Tuning a minibinder against a bacterial GFA family protein

The starting design is a 70-residue minibinder that lays one strand along a strand of its target, a bacterial GFA family protein.

Target: MREGEITGGCMCGMIRYKVTTTPSCSTICHCNDCRLACGAQSVAWFSLPVESFVITKGNPKTYQSSNNATRTFCHECGTSLTYINESRAHEVDVTTSSLDDPEQFPPEKQVYEEHKLSWVKV

Starting binder: QEYPIKVDKNGSILLDEETAKEVIEAAKNPEKWKEVKEYFEKQGYKMIVILKTEEDGKTTYEIMATPINQ

Predicted starting complex, target first:
């Protein structure tokens, strides 16, 4: 994948995005909300300034998961795409698995490890 | 401080690029962000999420907000 052409999207292709800078942070989250939102044992995210995450096709649907947090996803295929918390409203977290090349931004740390399922080895 | 507001399809608030940059800069300062949220609350919206969209070479910023009466 070439620099400046880092892209991703949902499973069905209705929503596409591009990324125009390197992430400020890349993590694996073990919290319960992430598990529920993505149907996964843990979820990898990378963080960008909101202006560096650009939707290039489609319109993601939103879900307000708390008073301070909003998630976006594809309504057609269910792929989770972003998480935004008002305490960091200038940044967006993007699911690493939605990248066309998920090896591009490997996680550098884990968060909420106290909630990690006992059978998960990461 | 006033932010020109345009509402498109099902309630999405559109900002021009200049206004969007002001809102994003305000988001980096908790006191300023509180003022921005209060401004949009007076317009009937809670929760402000900014997404950048590019279509046919044109860039727009959407604020995804929930009407307060829901």
């Amino acid at each position: 994948m070439r620099e400046g052409e880092i892209t991703g999207g949902c499973m069905c292709g209705m929503i596409r995005y591009k990324v125009t800078t390197t992430p400020s942070c890349s993590t694996i989250c073990h919290c319960n909300d992430c598990r529920l939102a993505c149907g996964a044992q843990s979820v990898a995210w990378f963080s960008l300034p909101v202006e560096s995450f650009v939707i290039t096709k489609g319109n993601p649907k939103t879900y307000q998961s708390s008073n301070n947090a909003t998630r976006t996803f594809c309504h057609e295929c269910g792929t989770s795409l972003t998480y935004i918390n008002e305490s960091r409203a200038h940044e967006v977290d993007v699911t690493t698995s939605s990248l066309d090349d998920p090896e591009q931004f490997p996680p550098e740390k884990q968060v909420y490890e106290e909630h990690k399922l006992s059978w998960v080895k990461v | 401080q006033e932010y020109p507001i345009k509402v498109d399809k099902n309630g999405s608030i559109l900002l021009d690029e200049e206004t969007a940059k002001e809102v994003i800069e305000a988001a980096k300062n908790p006191e300023k962000w509180k003022e921005v949220k209060e401004y949009f609350e007076k317009q009937g919206y809670k929760m402000i999420v900014i997404l950048k969209t590019e279509e046919d070479g044109k860039t727009t910023y959407e604020i995804m907000a929930t009407p307060i009466n829901q």

The binder's third strand pairs with target Ile55 through backbone hydrogen bonds, while its helices rest against the target loop spanning Glu86 to His90. Every structure and change in binding here is computed, not measured. Each trial modifies the best design so far, the incumbent.

Problem 1. Binder Ala27 touches target Ala89 and His90, Lys37 and Ile48 meet target Glu86, and Met64 touches target Thr62. Is the interaction likely to be reinforced by isoleucine in place of Ala27, arginine in place of both Lys37 and Ile48, and serine in place of Met64?

Solution. No, likely badly undermined. No reliable pose emerges, leaving the cause unclear.

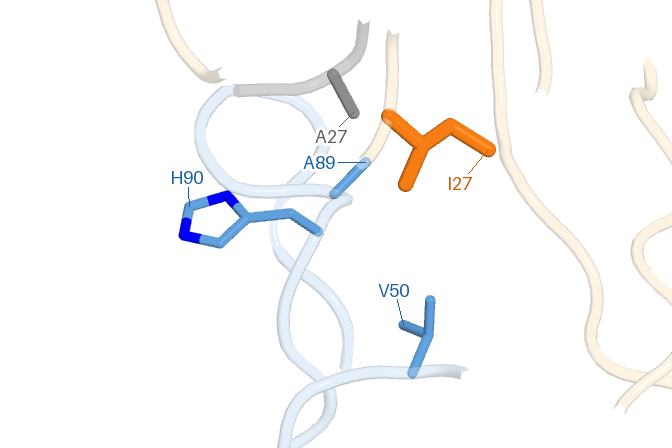
Isoleucine in place of Ala27 near target Val50, Ala89 and His90, with the old side chain gray, the new orange and the target blue. In every panel, a dashed line is a polar contact in that particular model; the text counts only contacts that most of the models share.

Problem 2. Binder Lys9, unlike Ile48 and Met64, has no steady contact. Is tyrosine in place of Lys9, histidine in place of Ile48 and glutamine in place of Met64 a beneficial, detrimental or neutral combination?

Solution. Highly detrimental, by prediction. Again, there is no dependable pose to interpret.

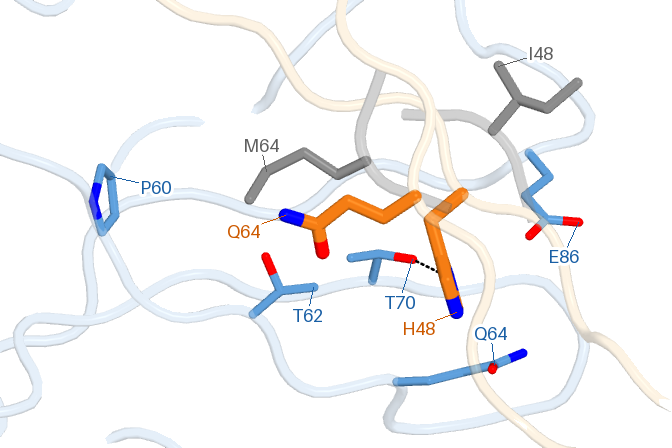
Glutamine and histidine in place of Met64 and Ile48, with target Thr62, Gln64 and Glu86.

Problem 3. Binder Met47 touches target Gln64 and Glu86, and Glu54 forms a salt bridge with target Lys18. What would you expect from methionine in place of Ala27, phenylalanine in place of Met47 and glutamine in place of Glu54?

Solution. Expect roughly unchanged binding, so the incumbent stays. Gln54 hydrogen bonds to target Lys18, perhaps standing in for the salt bridge.

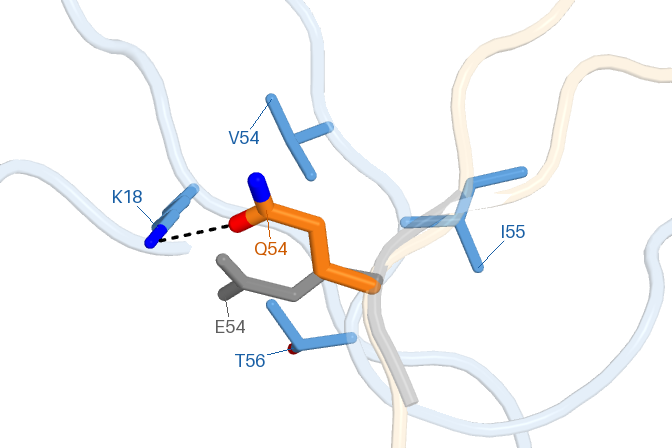
Glutamine in place of Glu54, with target Lys18, Val54 and Ile55.

Problem 4. Binder Thr53 rests on target Ile55, beside that bridge. Does the binder hold more tightly with isoleucine in place of Thr53 and tyrosine in place of Glu54?

Solution. Seemingly not; its predicted grip loosens greatly. Losing the charge pair may contribute, but no trustworthy pose confirms it.

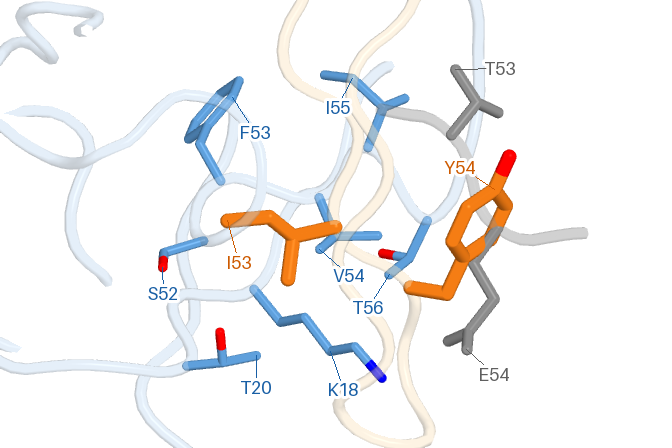
Isoleucine and tyrosine in place of Thr53 and Glu54, laid onto the earlier pose near target Lys18 and Ile55.

Problem 5. Binder Met47 lies against target Gln64 and Glu86, while Glu62 grazes target Asn59. Is binding worse with asparagine in place of Met47 and lysine in place of Glu62?

Solution. No, it is predicted to be better, and both carry forward. Asn47 still touches target Gln64, and binder Asn10 now meets target Asn59. A small amide may suit these polar surroundings, though neither substitution is tested alone.

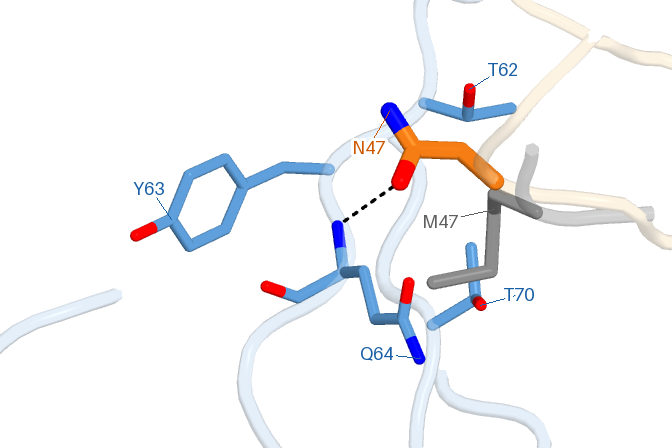
Asparagine in place of Met47 near target Gln64, with the old binder laid onto the new pose.

Problem 6. Binder Asn10 touches target Asn59, Ala27 sits against target His90, and Ile24 and Ile50 graze target Val50. May I ask whether lysine in place of Asn10, proline in place of Ile24, methionine in place of Ala27 and serine in place of Ile50 are bad news?

Solution. Yes, bad news for predicted binding. Contacts with target Ala89 and His90 fall away, possibly because proline distorts the first helix.

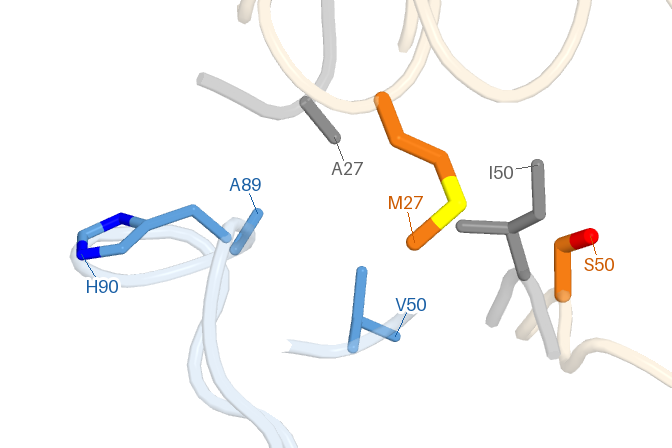
Methionine and serine in place of Ala27 and Ile50, with target Val50, Ala89 and His90.

Problem 7. Binder Leu51 touches target Phe53 and Ile84, Tyr61 grazes target Glu51, and Lys46 has no steady partner. Is the interaction likely to be reinforced by glycine in place of both Lys46 and Tyr61, alanine in place of Leu51 and lysine in place of Glu54?

Solution. No, likely severely undermined, without a reliable pose. Lost hydrophobic packing and repulsion from target Lys18 are plausible causes.

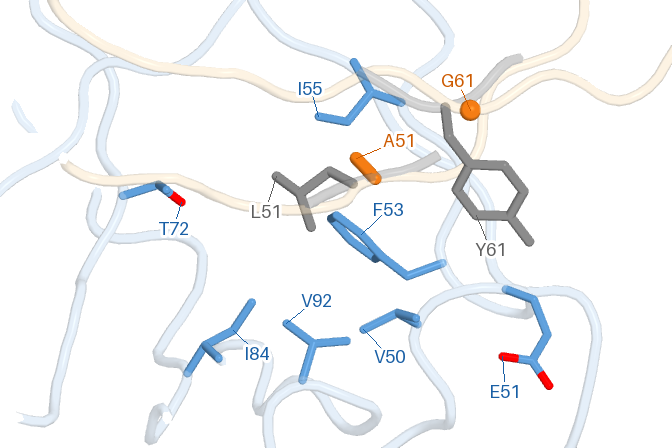
Alanine and glycine in place of Leu51 and Tyr61, with target Glu51, Phe53 and Ile84.

Problem 8. Binder Lys52 touches target Glu51 and Val54, Tyr61 grazes that glutamate, Met64 now meets target Pro60, and Thr60 lacks steady contacts. Choose beneficial, detrimental or neutral for arginine in place of Lys52, valine in place of Thr60, tryptophan in place of Tyr61 and leucine in place of Met64.

Solution. Beneficial, by prediction, and all four join the incumbent. Arg52 preserves lysine's contacts, Trp61 settles against target Glu51, and Leu64 meets target Thr62. The broader ring may improve packing, but the credit belongs to the set.

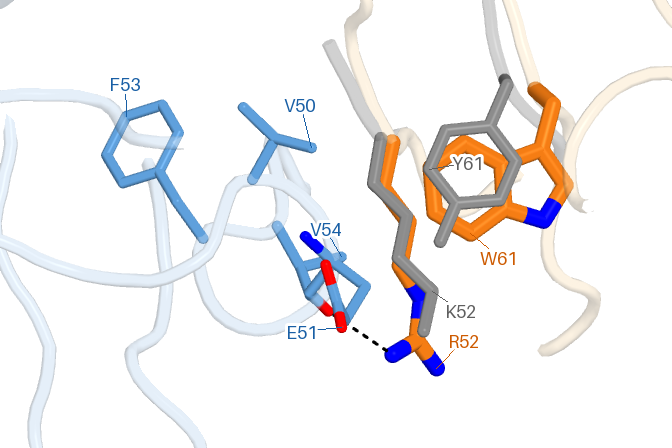
Arginine and tryptophan in place of Lys52 and Tyr61, with target Glu51 and Val54.

Problem 9. Binder Ile24, Lys28 and Lys37 meet target Val50, His90 and Glu86 respectively, while Leu51 touches target Phe53 and Ile55. What would you expect from threonine in place of Ile24, serine in place of Lys28, methionine in place of Lys37 and glycine in place of Leu51?

Solution. Expect much weaker binding. Thr24 and Gly51 lose contact, and Met37 cannot form a salt bridge, so both packing and charge pairing probably suffer.

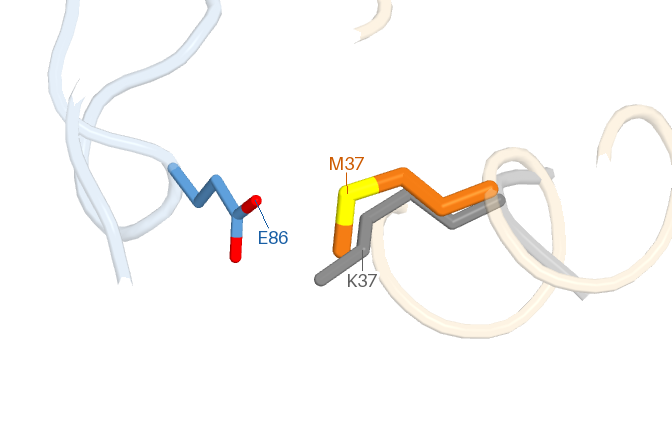
Methionine in place of Lys37, with target Glu86.

Problem 10. Binder Val49 touches target Thr70 and Ile84, while Leu51, Arg52 and Leu64 meet target Phe53, Glu51 and Thr62 respectively. Does the grip tighten with tyrosine in place of Val49, tryptophan in place of Arg52, and valine in place of both Leu51 and Leu64?

Solution. Seemingly not; the modelled grip loosens sharply. Both valines appear too short to pack well, and Trp52 lacks the hydrogen bond to the backbone of target Glu51.

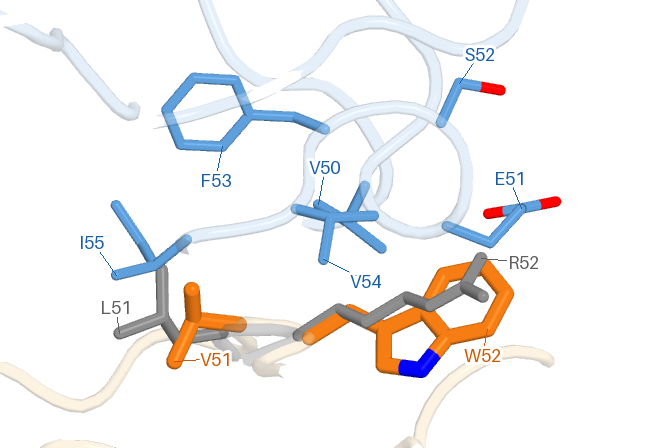
Tryptophan and valine in place of Arg52 and Leu51, with target Glu51, Phe53 and Ile55.

Problem 11. Binder Val49 rests on target Thr70 and Ile84, and Glu54 pairs with target Lys18. Is binding worse with isoleucine in place of both Val49 and Glu54?

Solution. Yes, it is predicted to be worse. The isoleucines gain contacts with target Thr62 and Thr56, apparently too little to repay the lost salt bridge.

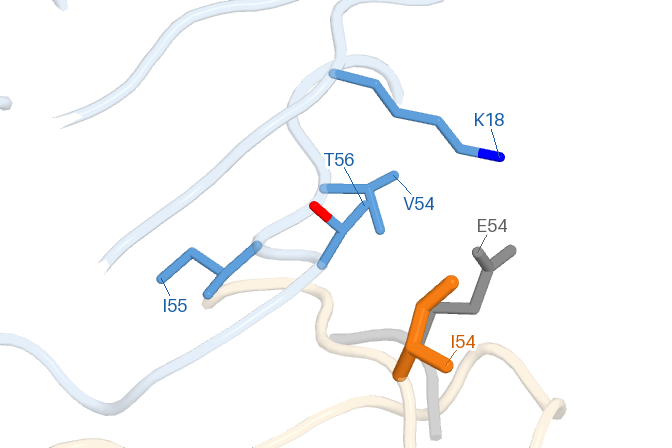
Isoleucine in place of Glu54, with target Lys18 and Thr56.

Problem 12. Binder Ile24, Arg52 and Leu64 touch target Val50, Glu51 and Thr62 respectively. Might asparagine in place of Ile24, tryptophan in place of Arg52 and tyrosine in place of Leu64 be bad news?

Solution. Yes, very bad news in the prediction. The pose shifts, Tyr64 meets target Asn59 and Pro60, and the first helix releases target Val50, Ala89 and His90. New hydrogen bonds elsewhere seem unable to compensate.

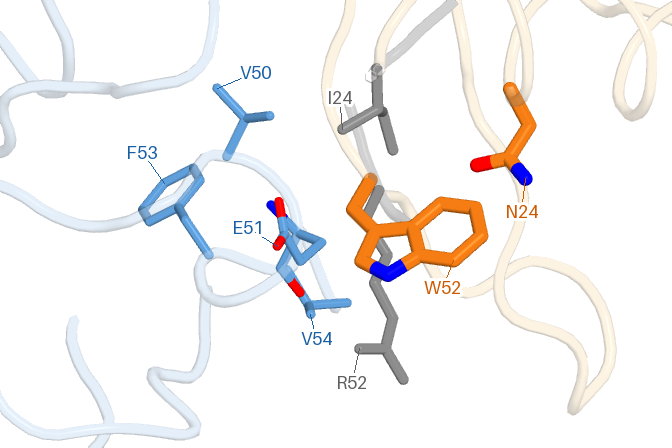
Tryptophan and asparagine in place of Arg52 and Ile24, with target Val50 and Glu51.

Problem 13. Binder Val49 touches target Thr70 and Ile84, Thr53 touches target Ile55, and Glu31 has no steady partner. Is the interaction likely to be reinforced by lysine in place of Glu31, threonine in place of Val49 and glutamine in place of Thr53?

Solution. No, likely undermined. Gln53 adds hydrogen bonds to target Gly58 and Asn59, but Thr49 loses target Thr70. Its hydroxyl may suit this partly hydrophobic patch poorly.

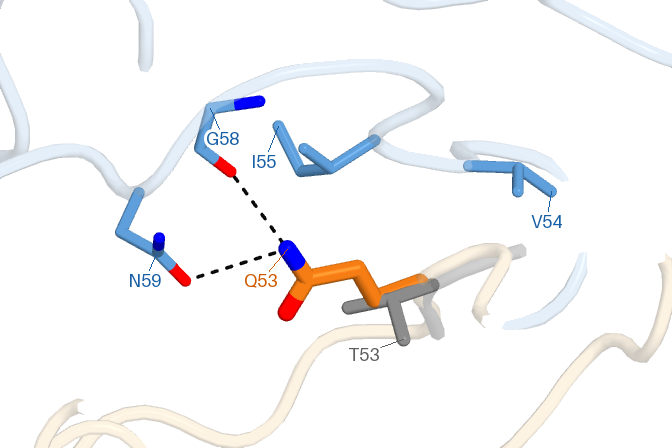
Glutamine in place of Thr53, with target Ile55, Gly58 and Asn59.

Problem 14. Binder Ile24 and Leu51 touch target Val50 and Phe53 respectively, while Lys37 and Glu54 form the salt bridges. Choose beneficial, detrimental or neutral for valine in place of Ile24, isoleucine in place of Lys37, phenylalanine in place of Leu51 and asparagine in place of Glu54.

Solution. Detrimental, as computed. Phe51 reaches further, adding target Thr72, Thr82, Ile84 and Val92, but losing both bridges and the target Val50 contact probably outweighs that.

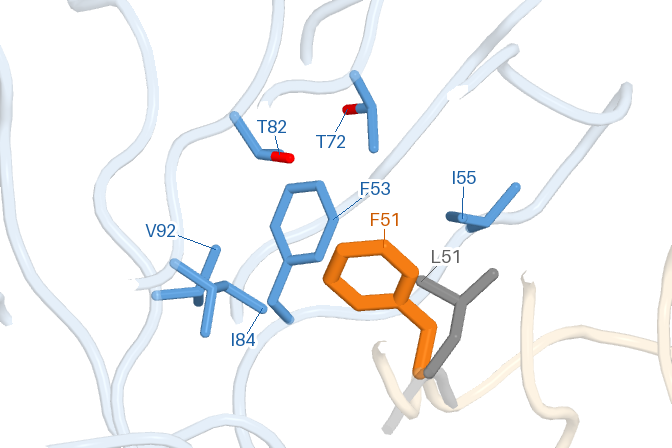
Phenylalanine in place of Leu51, with target Phe53, Ile55, Ile84 and Val92.

Problem 15. Binder Pro30 grazes target Ser87, and Asn47 touches target Gln64. What would you expect from alanine in place of both Pro30 and the bridging Glu54, isoleucine in place of the bridging Lys37, and arginine in place of Asn47?

Solution. Expect far weaker binding. Arg47 hydrogen bonds to target Gln64, probably a poor exchange for both salt bridges.

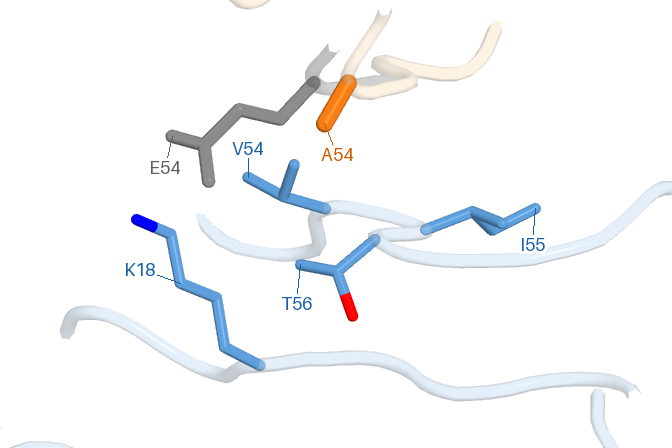
Alanine in place of Glu54, with target Lys18 and Thr56.

Problem 16. Binder Lys28, Pro30, Lys37 and Glu54 face target His90, Ser87, Glu86 and Lys18 respectively. Does the grip tighten with asparagine in place of Lys28, glutamine in place of Pro30, alanine in place of Lys37 and isoleucine in place of Glu54?

Solution. Seemingly not; the predicted grip is far looser. Asn28 and Gln30 keep the old contacts, again pointing to the missing salt bridges.

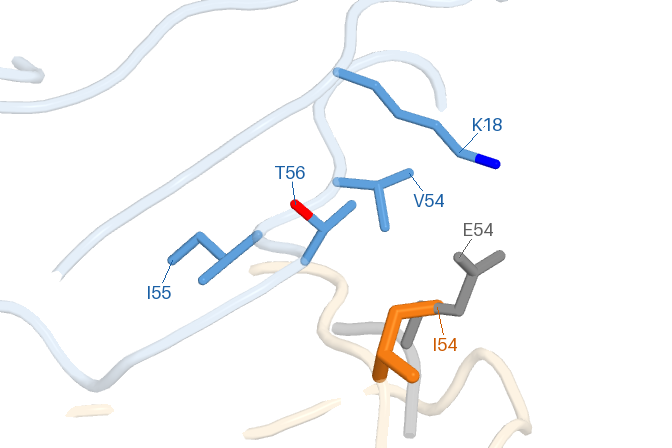
Isoleucine in place of Glu54, with target Lys18, Val54 and Thr56.

Problem 17. Binder Lys6, Glu35 and Tyr39 make no lasting target contact. Is binding worse with threonine in place of Lys6, lysine in place of Glu35 and tryptophan in place of Tyr39?

Solution. No, it is predicted to be better, and all three are kept. None engages the target, and Leu51 loses target Ile55, so contacts do not explain the gain.

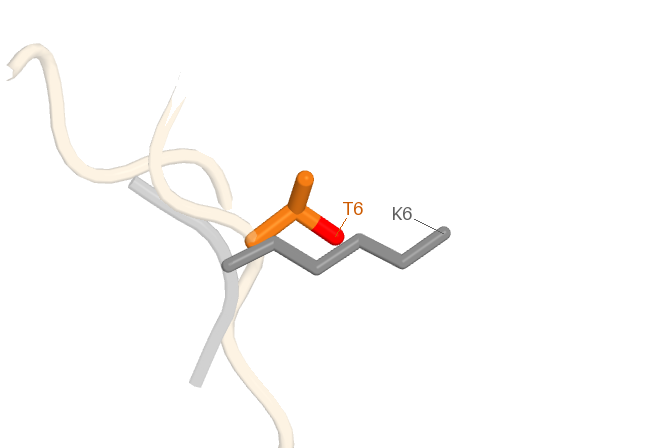
Threonine in place of Lys6, with no target residue close enough to draw.

That last incumbent is the overall best, with a confidently modelled interface and far better predicted binding than the start. It combines the substitutions from trials 5, 8 and 17.

Final binder: QEYPITVDKNGSILLDEETAKEVIEAAKNPEKWKKVKEWFEKQGYKNIVILRTEEDGKTVWKILATPINQ

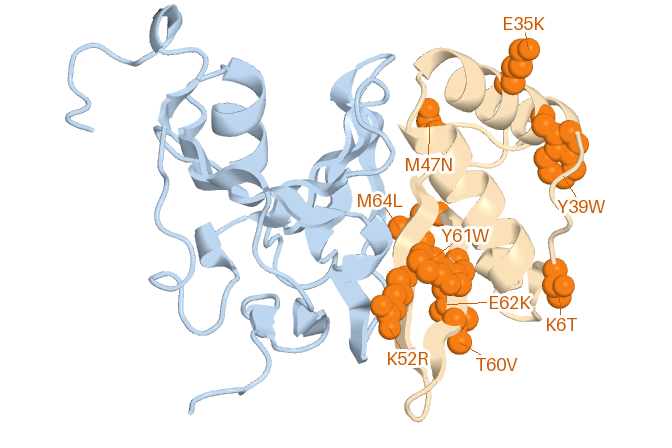
The final complex, with the target pale blue, the binder pale orange and substituted side chains as orange spheres.

The predictions favor a binder whose backbone at positions 52 and 54 pairs with target Ile55, supported by complementary charges: Lys37 for target Glu86 and Glu54 for target Lys18. Glutamine at 54, which still hydrogen bonds to that lysine, appears tolerable.

They also favor nonpolar Ile24 against target Val50, Val49 against target Thr70 and Ile84, and Leu64 against target Thr62. Binder Ala27, Lys28 and Trp33 cover target Ala89 and His90, polar Asn47 meets target Gln64, and long Arg52 and aromatic Trp61 lie against target Glu51.

Because substitutions come in groups, individual lessons remain inferences. Still, the predictions argue against trading salt bridges for extra packing, putting proline or polar residues at binder position 24, and shrinking Leu51, even though its contacts vary between models.